A glutamate in a loop between helices lies at the centre of this binding site, with lysines on one side and more acidic residues on the other. The target is a YcfA family protein from Archaeoglobales, possibly a single domain of it, and the binder is a nanobody. Nothing here is measured: all structures and binding effects are computed predictions.

Target: MSKTLKANKVRKALVKKGFKEKKSRHLKFTLHINGKKQRIWTVMSHSRKDIPIWLQKRMMKQLKFEAEEDFYNFVECPMSYEDYVSYLEKRGYL

Starting binder: QVQLVESGGGLVQAEGSLRLSCLVSGDVSNILSMGWYRQAPGKQREFVARIWDDDTTRYADSVRGRFTISKDNSKKTLYLQMGSLQPEDTAVYYCRLPSGGYYWGQGTQVTVSS

In silico complex, binder last:
Amino acid sequence: MSKTLKANKVRKALVKKGFKEKKSRHLKFTLHINGKKQRIWTVMSHSRKDIPIWLQKRMMKQLKFEAEEDFYNFVECPMSYEDYVSYLEKRGYL
Amino acid sequence: QVQLVESGGGLVQAEGSLRLSCLVSGDVSNILSMGWYRQAPGKQREFVARIWDDDTTRYADSVRGRFTISKDNSKKTLYLQMGSLQPEDTAVYYCRLPSGGYYWGQGTQVTVSS
């Protein structure tokens, strides 16, 4: 199930889930756990208000989601930072 | 409802090959990924391989280089090509669809004799 998402909502969700933002031509978000940089990251355009479905799917894979609904739970809460880290650990992505 | 039906298992000698299939039926759309898992007698179910909708793949270390996961979207079928099979690969192999409720197939037995 895909839907249009506001860029600011996704940006805020990434920061809340332990991603650090780095500005350049694009916004790059990299996961940090206990201050250590992880090999999980995603990118967004600085100028888009909405994230189109094709970019959402790219972000889903970059964030290691295996089902679309897990990405939307990540963005729209109820998934917490601890839930996301547990999700990654259980599946061997960390 | 979604159903996953595995096939292609059987008895094979060591160093042999098998190709497993998983037919996805029912009202399913927007599949982001699908995977294969296996369970040997007395052991926990373990991850084998996963493929995403863009054909990105991931393999357990124990099977990397020997197994190949693939899919045919038009046939709604997931495949696992298993080569260089060893007795340690003996297990029931399960297809998994995490979307919409984390569906599992019934499993197909693979037995590798020495």

Numbering is sequential along each chain, not by an antibody scheme. The central glutamate is target E66. Every swap is in the binder, and each variant is built on and compared with the incumbent, the best design so far.

## Variant 1: positions 30 and 32

N30->K and L32->I alter CDR1, where N30 grazes target E68 and L32 rests against target M60, K61 and E66 through E68. Predicted binding is sharply reduced. No reliable pose emerges; isoleucine's branching near the backbone may fit poorly, but the lysine could also be responsible.

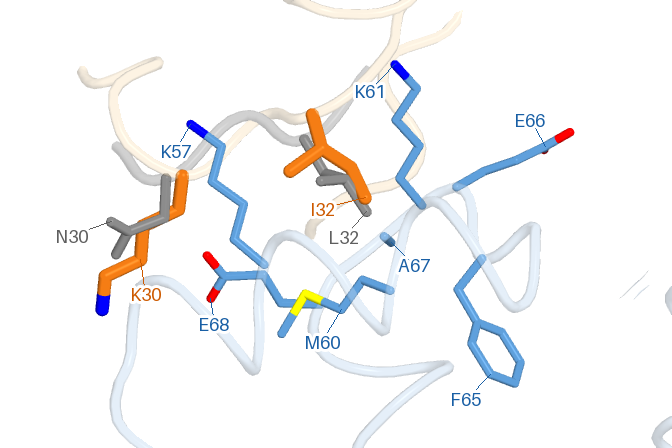
L32->I and N30->K near target M60, K61 and E66 through E68, with old side chains gray, new ones orange and target residues blue. The close-ups each come from a single predicted structure, whose polar contacts are dashed; the discussion ignores those that don't recur across predictions.

## Variant 2: positions 50 and 58

R50->L and R58->K replace two CDR2 arginines. R50 forms a salt bridge with target E66, while R58 hydrogen-bonds to the backbone of target R91 and G92 and lies against Y93. Predicted binding is essentially unchanged, and the incumbent stays. L50 still touches E66 and K58 retains R91 and Y93, suggesting that this salt bridge is dispensable.

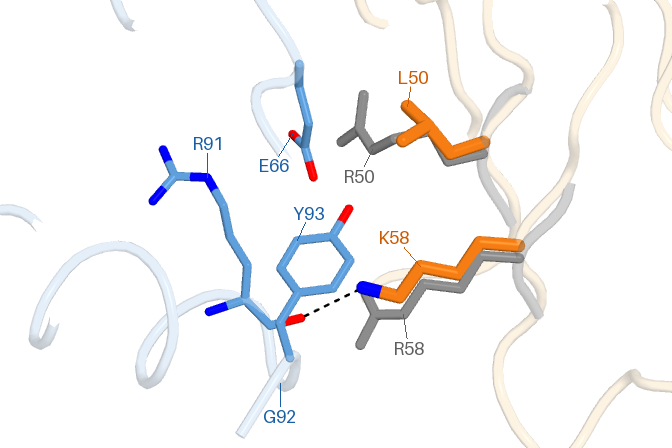
R58->K and R50->L beside target E66, R91, G92 and Y93.

## Variant 3: positions 30 and 33

N30->M changes the residue brushing target E68, and S33->Y replaces a serine hydrogen-bonded to the E66 backbone. The modelled interaction gets much weaker, with no dependable pose. Tyrosine may be too large for a position so close to the target's main chain.

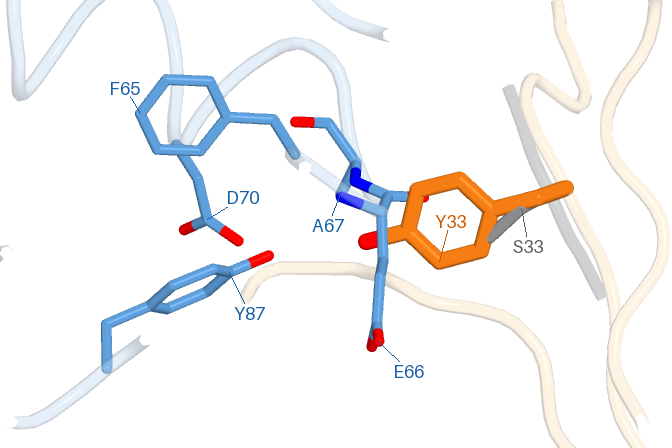
S33->Y, laid onto the earlier pose, near target F65, E66 and A67.

## Variant 4: positions 32 and 50

L32->Y and R50->Y put rings in place of the leucine near target M60 and the arginine paired with E66. The variant is far inferior by the computed score. The model cannot place it with confidence, perhaps because either ring crowds the E66 loop.

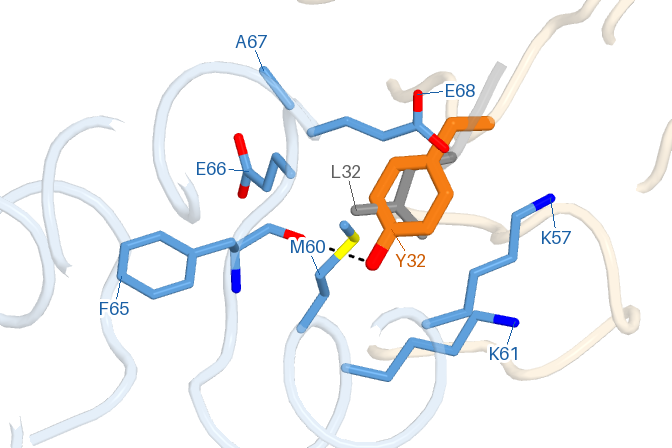
L32->Y among target K57, M60, K61 and F65 through E68.

## Variant 5: positions 53 and 58

D53->Y removes salt bridges to target K57 and K61, and R58->H replaces the arginine reaching target R91 through Y93. Predicted binding is improved, and both swaps carry forward.

Y53 lies against K57, while H58 makes no persistent contact. Binder N30 gains a backbone hydrogen bond with E68, though binder S33 and W52 lose their bonds to the target backbone. A ring may suit lysine's long hydrocarbon stem, but neither swap is isolated.

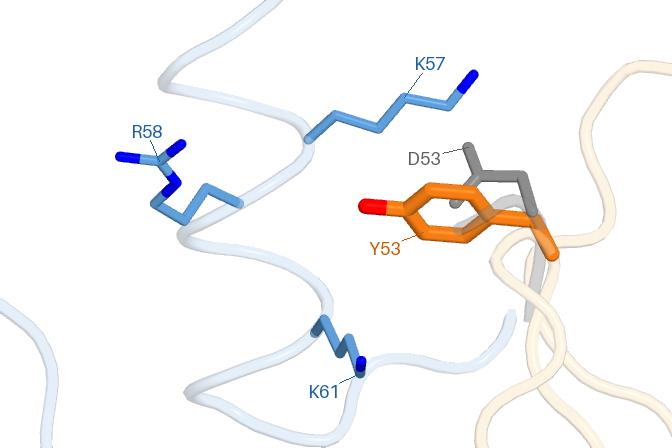
D53->Y beside target K57, R58 and K61.

## Variant 6: positions 52 and 100

W52->M replaces the CDR2 tryptophan covering target K61 and K64 through E66, while G100->I enlarges a CDR3 glycine that skims E69. Predicted binding drops steeply, and no credible pose remains. Losing the broad indole surface is a plausible cause.

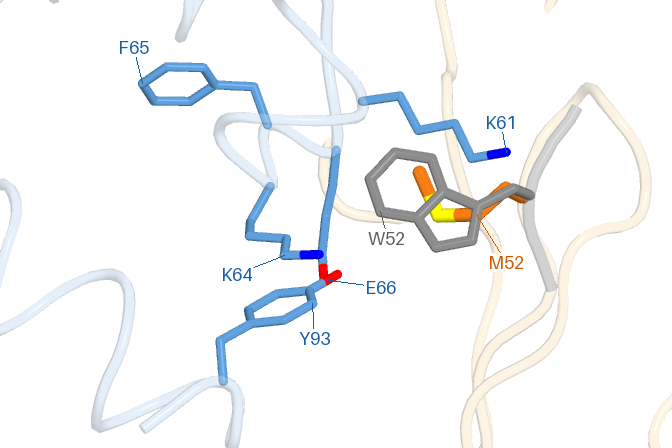
W52->M near target K61, K64, F65 and E66.

## Variant 7: positions 98 and 100

P98->G and G100->K change CDR3, where the proline leans on target E66 and the glycine only just reaches E69. The modelled interaction gets stronger, making this the incumbent.

G98 makes little contact, but K100 bonds backbone to backbone with E69, and binder S99 does likewise with E68. Binder S33 regains its bond to E66, while N30 leaves E68. Removing proline may free the loop to align with the target's main chain.

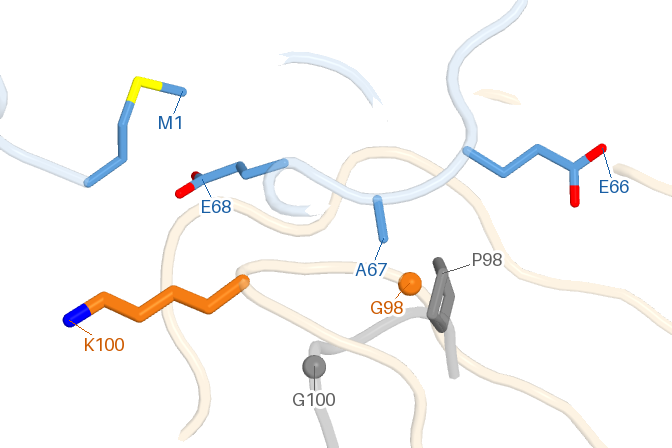
P98->G and G100->K, with the old binder laid onto the new pose, near target E66, A67 and E68.

## Variant 8: positions 31 and 98

I31->L and G98->Y alter residues in only marginal contact, the first with target K57 and the second with E66 and A67. Predicted binding is reduced. Y98 meets A67 and hydrogen-bonds to E69, and L31 has no lasting contact. Binder L32 loses A67, and S33 trades E66's backbone for its side chain, so the added ring may displace CDR1.

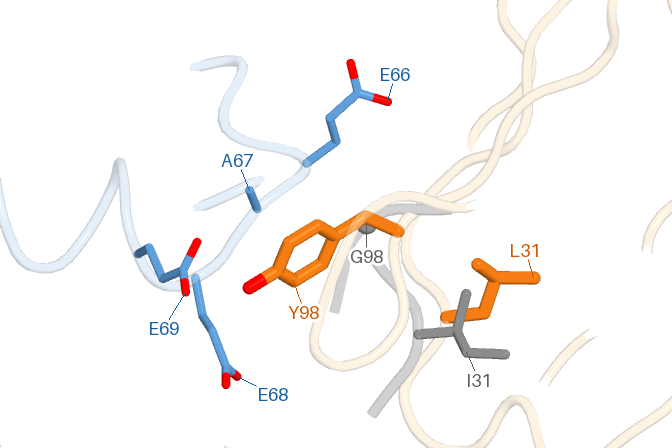
G98->Y and I31->L with target E66 through E69.

## Variant 9: positions 32 and 53

L32->E and Y53->D add negative charge where the leucine touches target K57, M60 and E66 through E68, and the tyrosine covers K57 and K61. By the computed score, the variant is inferior. Both acids form salt bridges with K57, but E32 also approaches target E68. That repulsion, along with lost nonpolar surface, probably outweighs the new pairings.

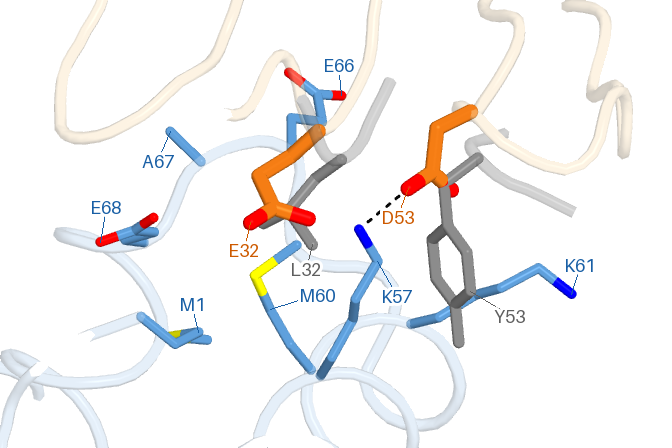
L32->E and Y53->D near target K57, M60, K61 and E68.

## Variant 10: positions 52 and 96

W52->V shrinks the residue spanning target K61 and K64 through E66. R96->N removes a CDR3 salt bridge to E66, along with a positive charge close to target R91. The modelled interaction gets far weaker and yields no trustworthy pose. Either the lost ring or the lost salt bridge could account for this.

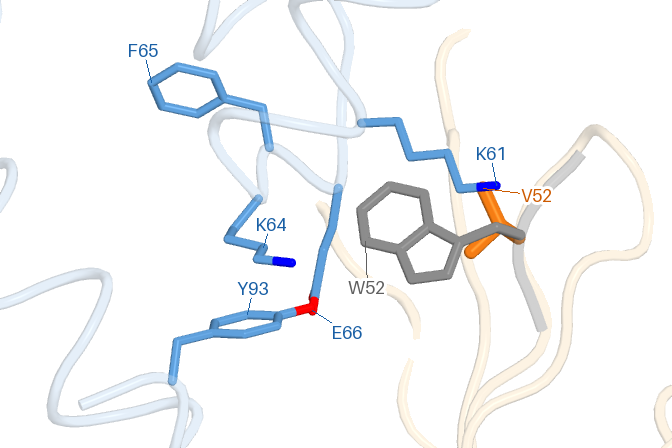
W52->V beside target K61, K64, F65 and E66.

## Variant 11: positions 53 and 56

Y53->F and T56->S trim two CDR2 residues that touch target K61, the tyrosine also reaching K57. Predicted binding holds about level, so neither swap is kept. F53 covers the same lysines and S56 hydrogen-bonds to K61. The ring at 53 apparently matters more than its hydroxyl.

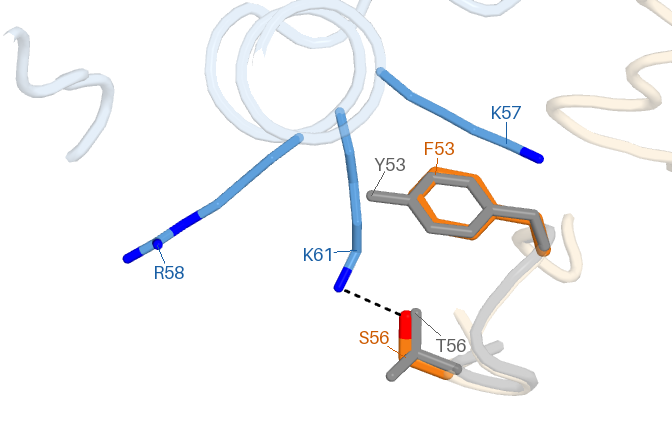
Y53->F and T56->S beside target K57, R58 and K61.

## Variant 12: positions 32 and 99

L32->E replaces the leucine lying between target K57, M60 and the E66 loop, and S99->D replaces a serine whose backbone bonds with E68. Predicted binding is greatly reduced. D99 keeps that bond, while E32 touches M60 and sits near E68, this time without a salt bridge to K57. Extra negative charge probably suits this acidic stretch poorly.

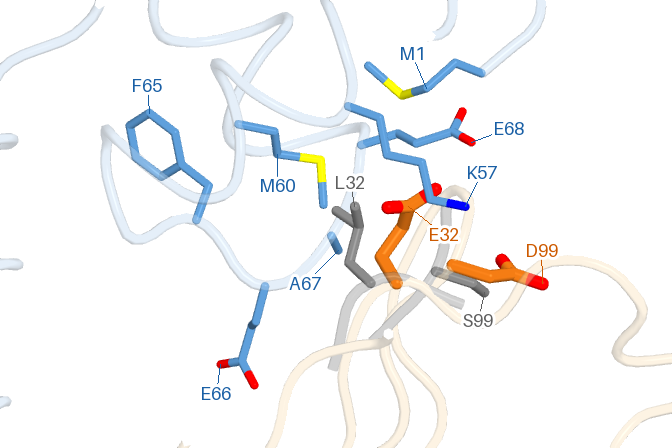
L32->E and S99->D near target K57, M60 and E68.

## Variant 13: positions 33 and 102

S33->H replaces the serine bonded to the backbone of target E66. Y102->F takes the hydroxyl from a CDR3 tyrosine that contacts target E66 and A67 and hydrogen-bonds to D70. The result is much inferior by the computed score, and its placement is uncertain. Phenylalanine cannot make the D70 bond, and histidine adds bulk; both may contribute.

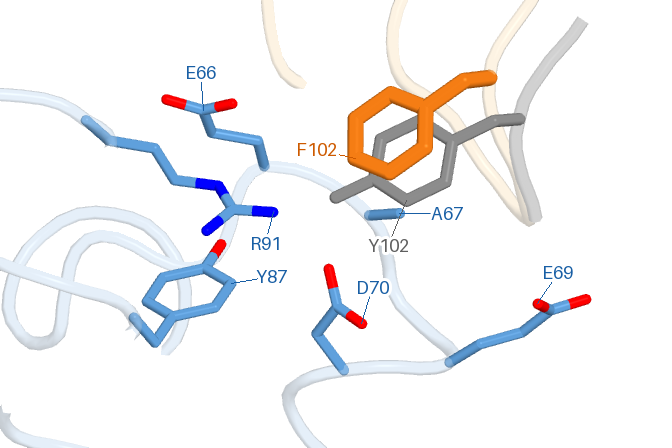
Y102->F near target E66, A67 and D70.

## Variant 14: positions 33 and 52

S33->N and W52->V change the serine holding target E66 and the tryptophan lying across K61 and K64 through E66. Predicted binding falls heavily, with no settled pose. Valine at 52 again accompanies this outcome, which casts suspicion on the missing indole without clearing the asparagine.

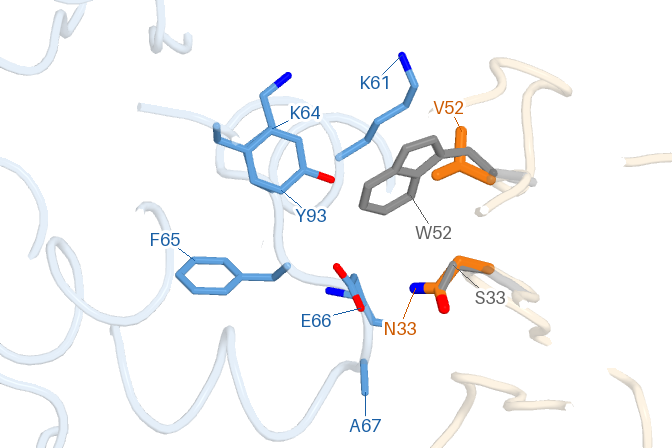
W52->V and S33->N, laid onto the earlier pose, near target K61 and K64 through A67.

## Variant 15: positions 50 and 100

R50->V removes a salt bridge with target E66 and a hydrogen bond to Y93. K100->Y replaces a lysine that engages target E69 through its backbone. The modelled interaction gets much stronger, and this variant becomes the incumbent.

Y100 bonds to the backbone of E68 and E69 and lays its ring against E69 and Y72. V50 still touches E66. Binder Y37 and H58 gain hydrogen bonds to target R91, and W52 to the F65 backbone. The new aromatic contact is a likely contributor, and the smaller valine may let the binder settle differently; the two effects cannot be separated.

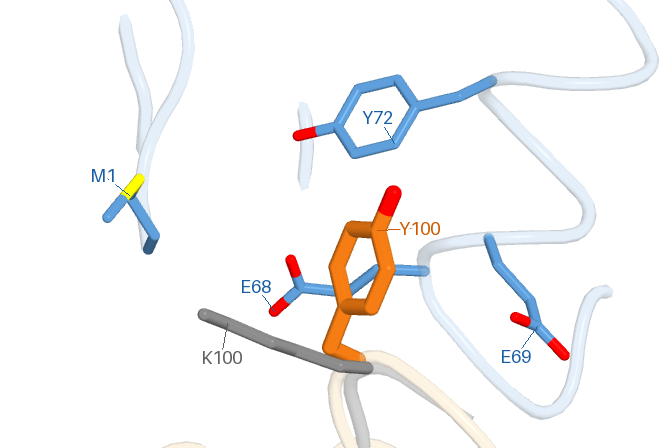
K100->Y beside target E68, E69 and Y72.

## Variant 16: positions 33 and 102

S33->H alters the serine at the backbone of target E66, and Y102->K replaces the tyrosine contacting E66, A67 and D70. Predicted binding is reduced by a wide margin. H33 preserves the serine's contacts and K102 forms a salt bridge with D70, but position 102 loses E66, as does binder V50. Charge pairing may be a poor substitute for the ring, although histidine could share the blame.

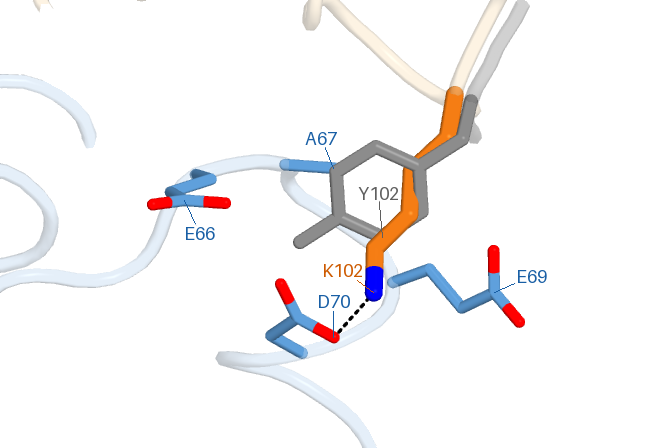
Y102->K near target E66, A67 and D70.

## Variant 17: positions 31 and 52

I31->D changes a residue glancing off target K57. W52->K replaces the tryptophan that rests on K61 and K64 and bonds to the F65 backbone. On the computed score this variant is far inferior, and the model finds no convincing pose. Lysine would lose the flat surface and bring positive charge toward the target's lysines.

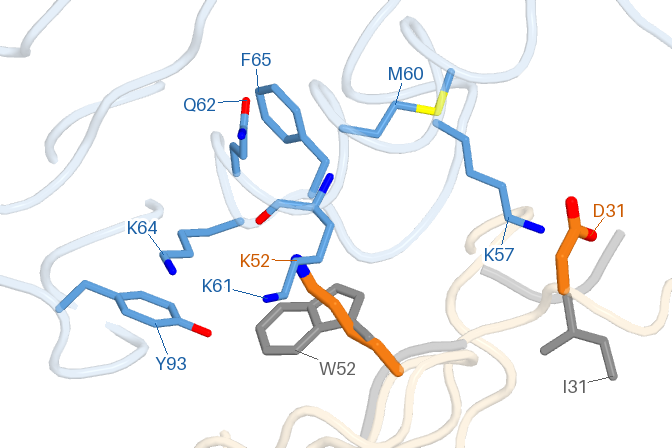
W52->K and I31->D, laid onto the earlier pose, near target K57, K61, K64 and F65.

## Variant 18: positions 100 and 101

Y100->F alters the ring against target E69 and Y72, and G101->L enlarges a glycine in faint contact with A67 and E69. Predicted binding is about unchanged, leaving the incumbent in place. F100 keeps Y72 and the E69 backbone bond and touches target M1 and E68, while L101 meets E69. The hydroxyl at 100 seems optional.

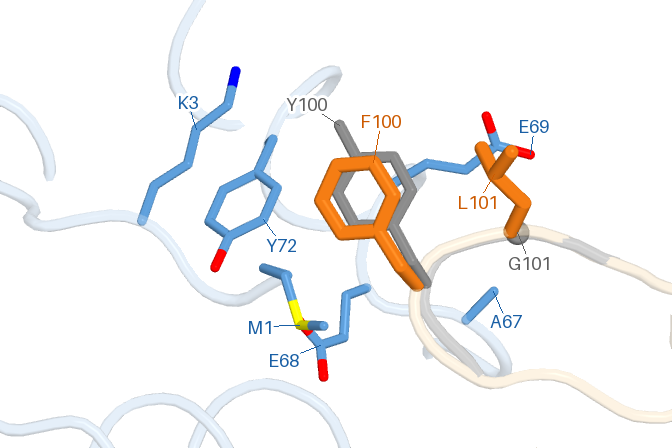
Y100->F and G101->L near target M1, E68, E69 and Y72.

## Variant 19: positions 96 and 98

R96->E reverses the charge paired with target E66, and G98->K adds a long side chain to a glycine skirting E66 and A67. The modelled interaction gets markedly weaker, and no pose can be trusted. E96 would probably repel E66, and K98 may crowd the loop.

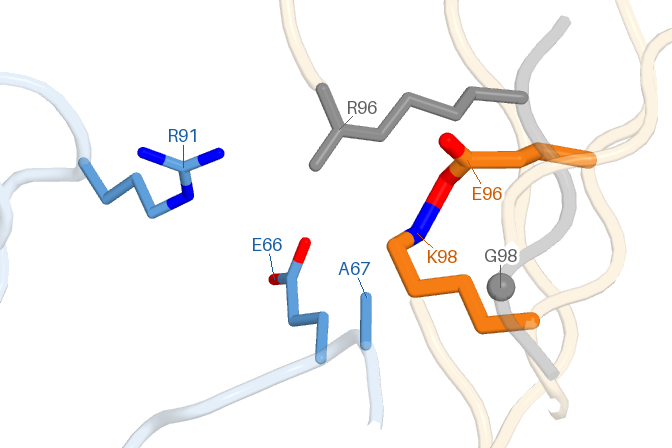
R96->E and G98->K near target E66, A67 and R91.

## Final design and target preferences

Variant 15 is the best overall, with a confidently modelled interface and predicted binding far above the start. It carries R50->V, D53->Y, R58->H, P98->G and G100->Y, the last by way of lysine.

Final binder: QVQLVESGGGLVQAEGSLRLSCLVSGDVSNILSMGWYRQAPGKQREFVAVIWYDDTTHYADSVRGRFTISKDNSKKTLYLQMGSLQPEDTAVYYCRLGSYGYYWGQGTQVTVSS

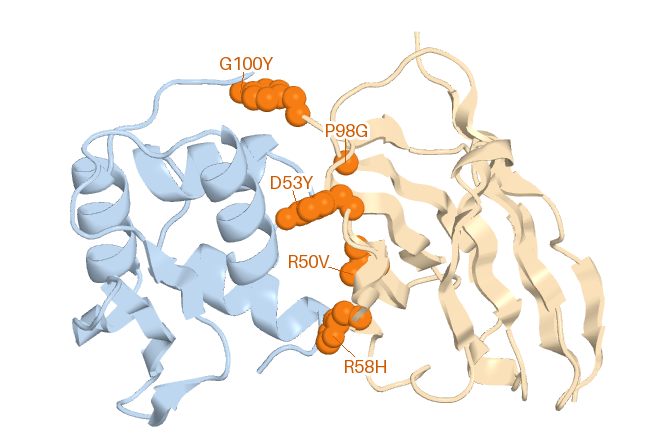
The whole final complex, with the target pale blue, the binder pale orange and side chains that differ from the start as orange spheres.

The predictions favor surrounding target E66 with a small serine at binder position 33, a nonpolar leucine at 32, arginine at 96 and framework Y37, which also bonds to target R91. Position 50 needs no charge, and valine serves there.

Toward target K57, K61 and K64, they favor broad rings: tryptophan at 52 and tyrosine or phenylalanine at 53, with binder D54 supplying a salt bridge to K61. In CDR3, they favor glycine at 98, backbone bonds from 99 and 100 to target E68 and E69, an aromatic at 100 against target Y72, and tyrosine at 102 to reach target D70.

The changes to avoid are acids at 32, 96 or 99, larger residues at 33 or 98, and any replacement of W52 or Y102. Because all swaps come in pairs, these preferences are inferences, best supported where a pattern recurs, as at 32, 33 and 52. Overall, the predictions favor close packing and backbone hydrogen bonds over additional salt bridges.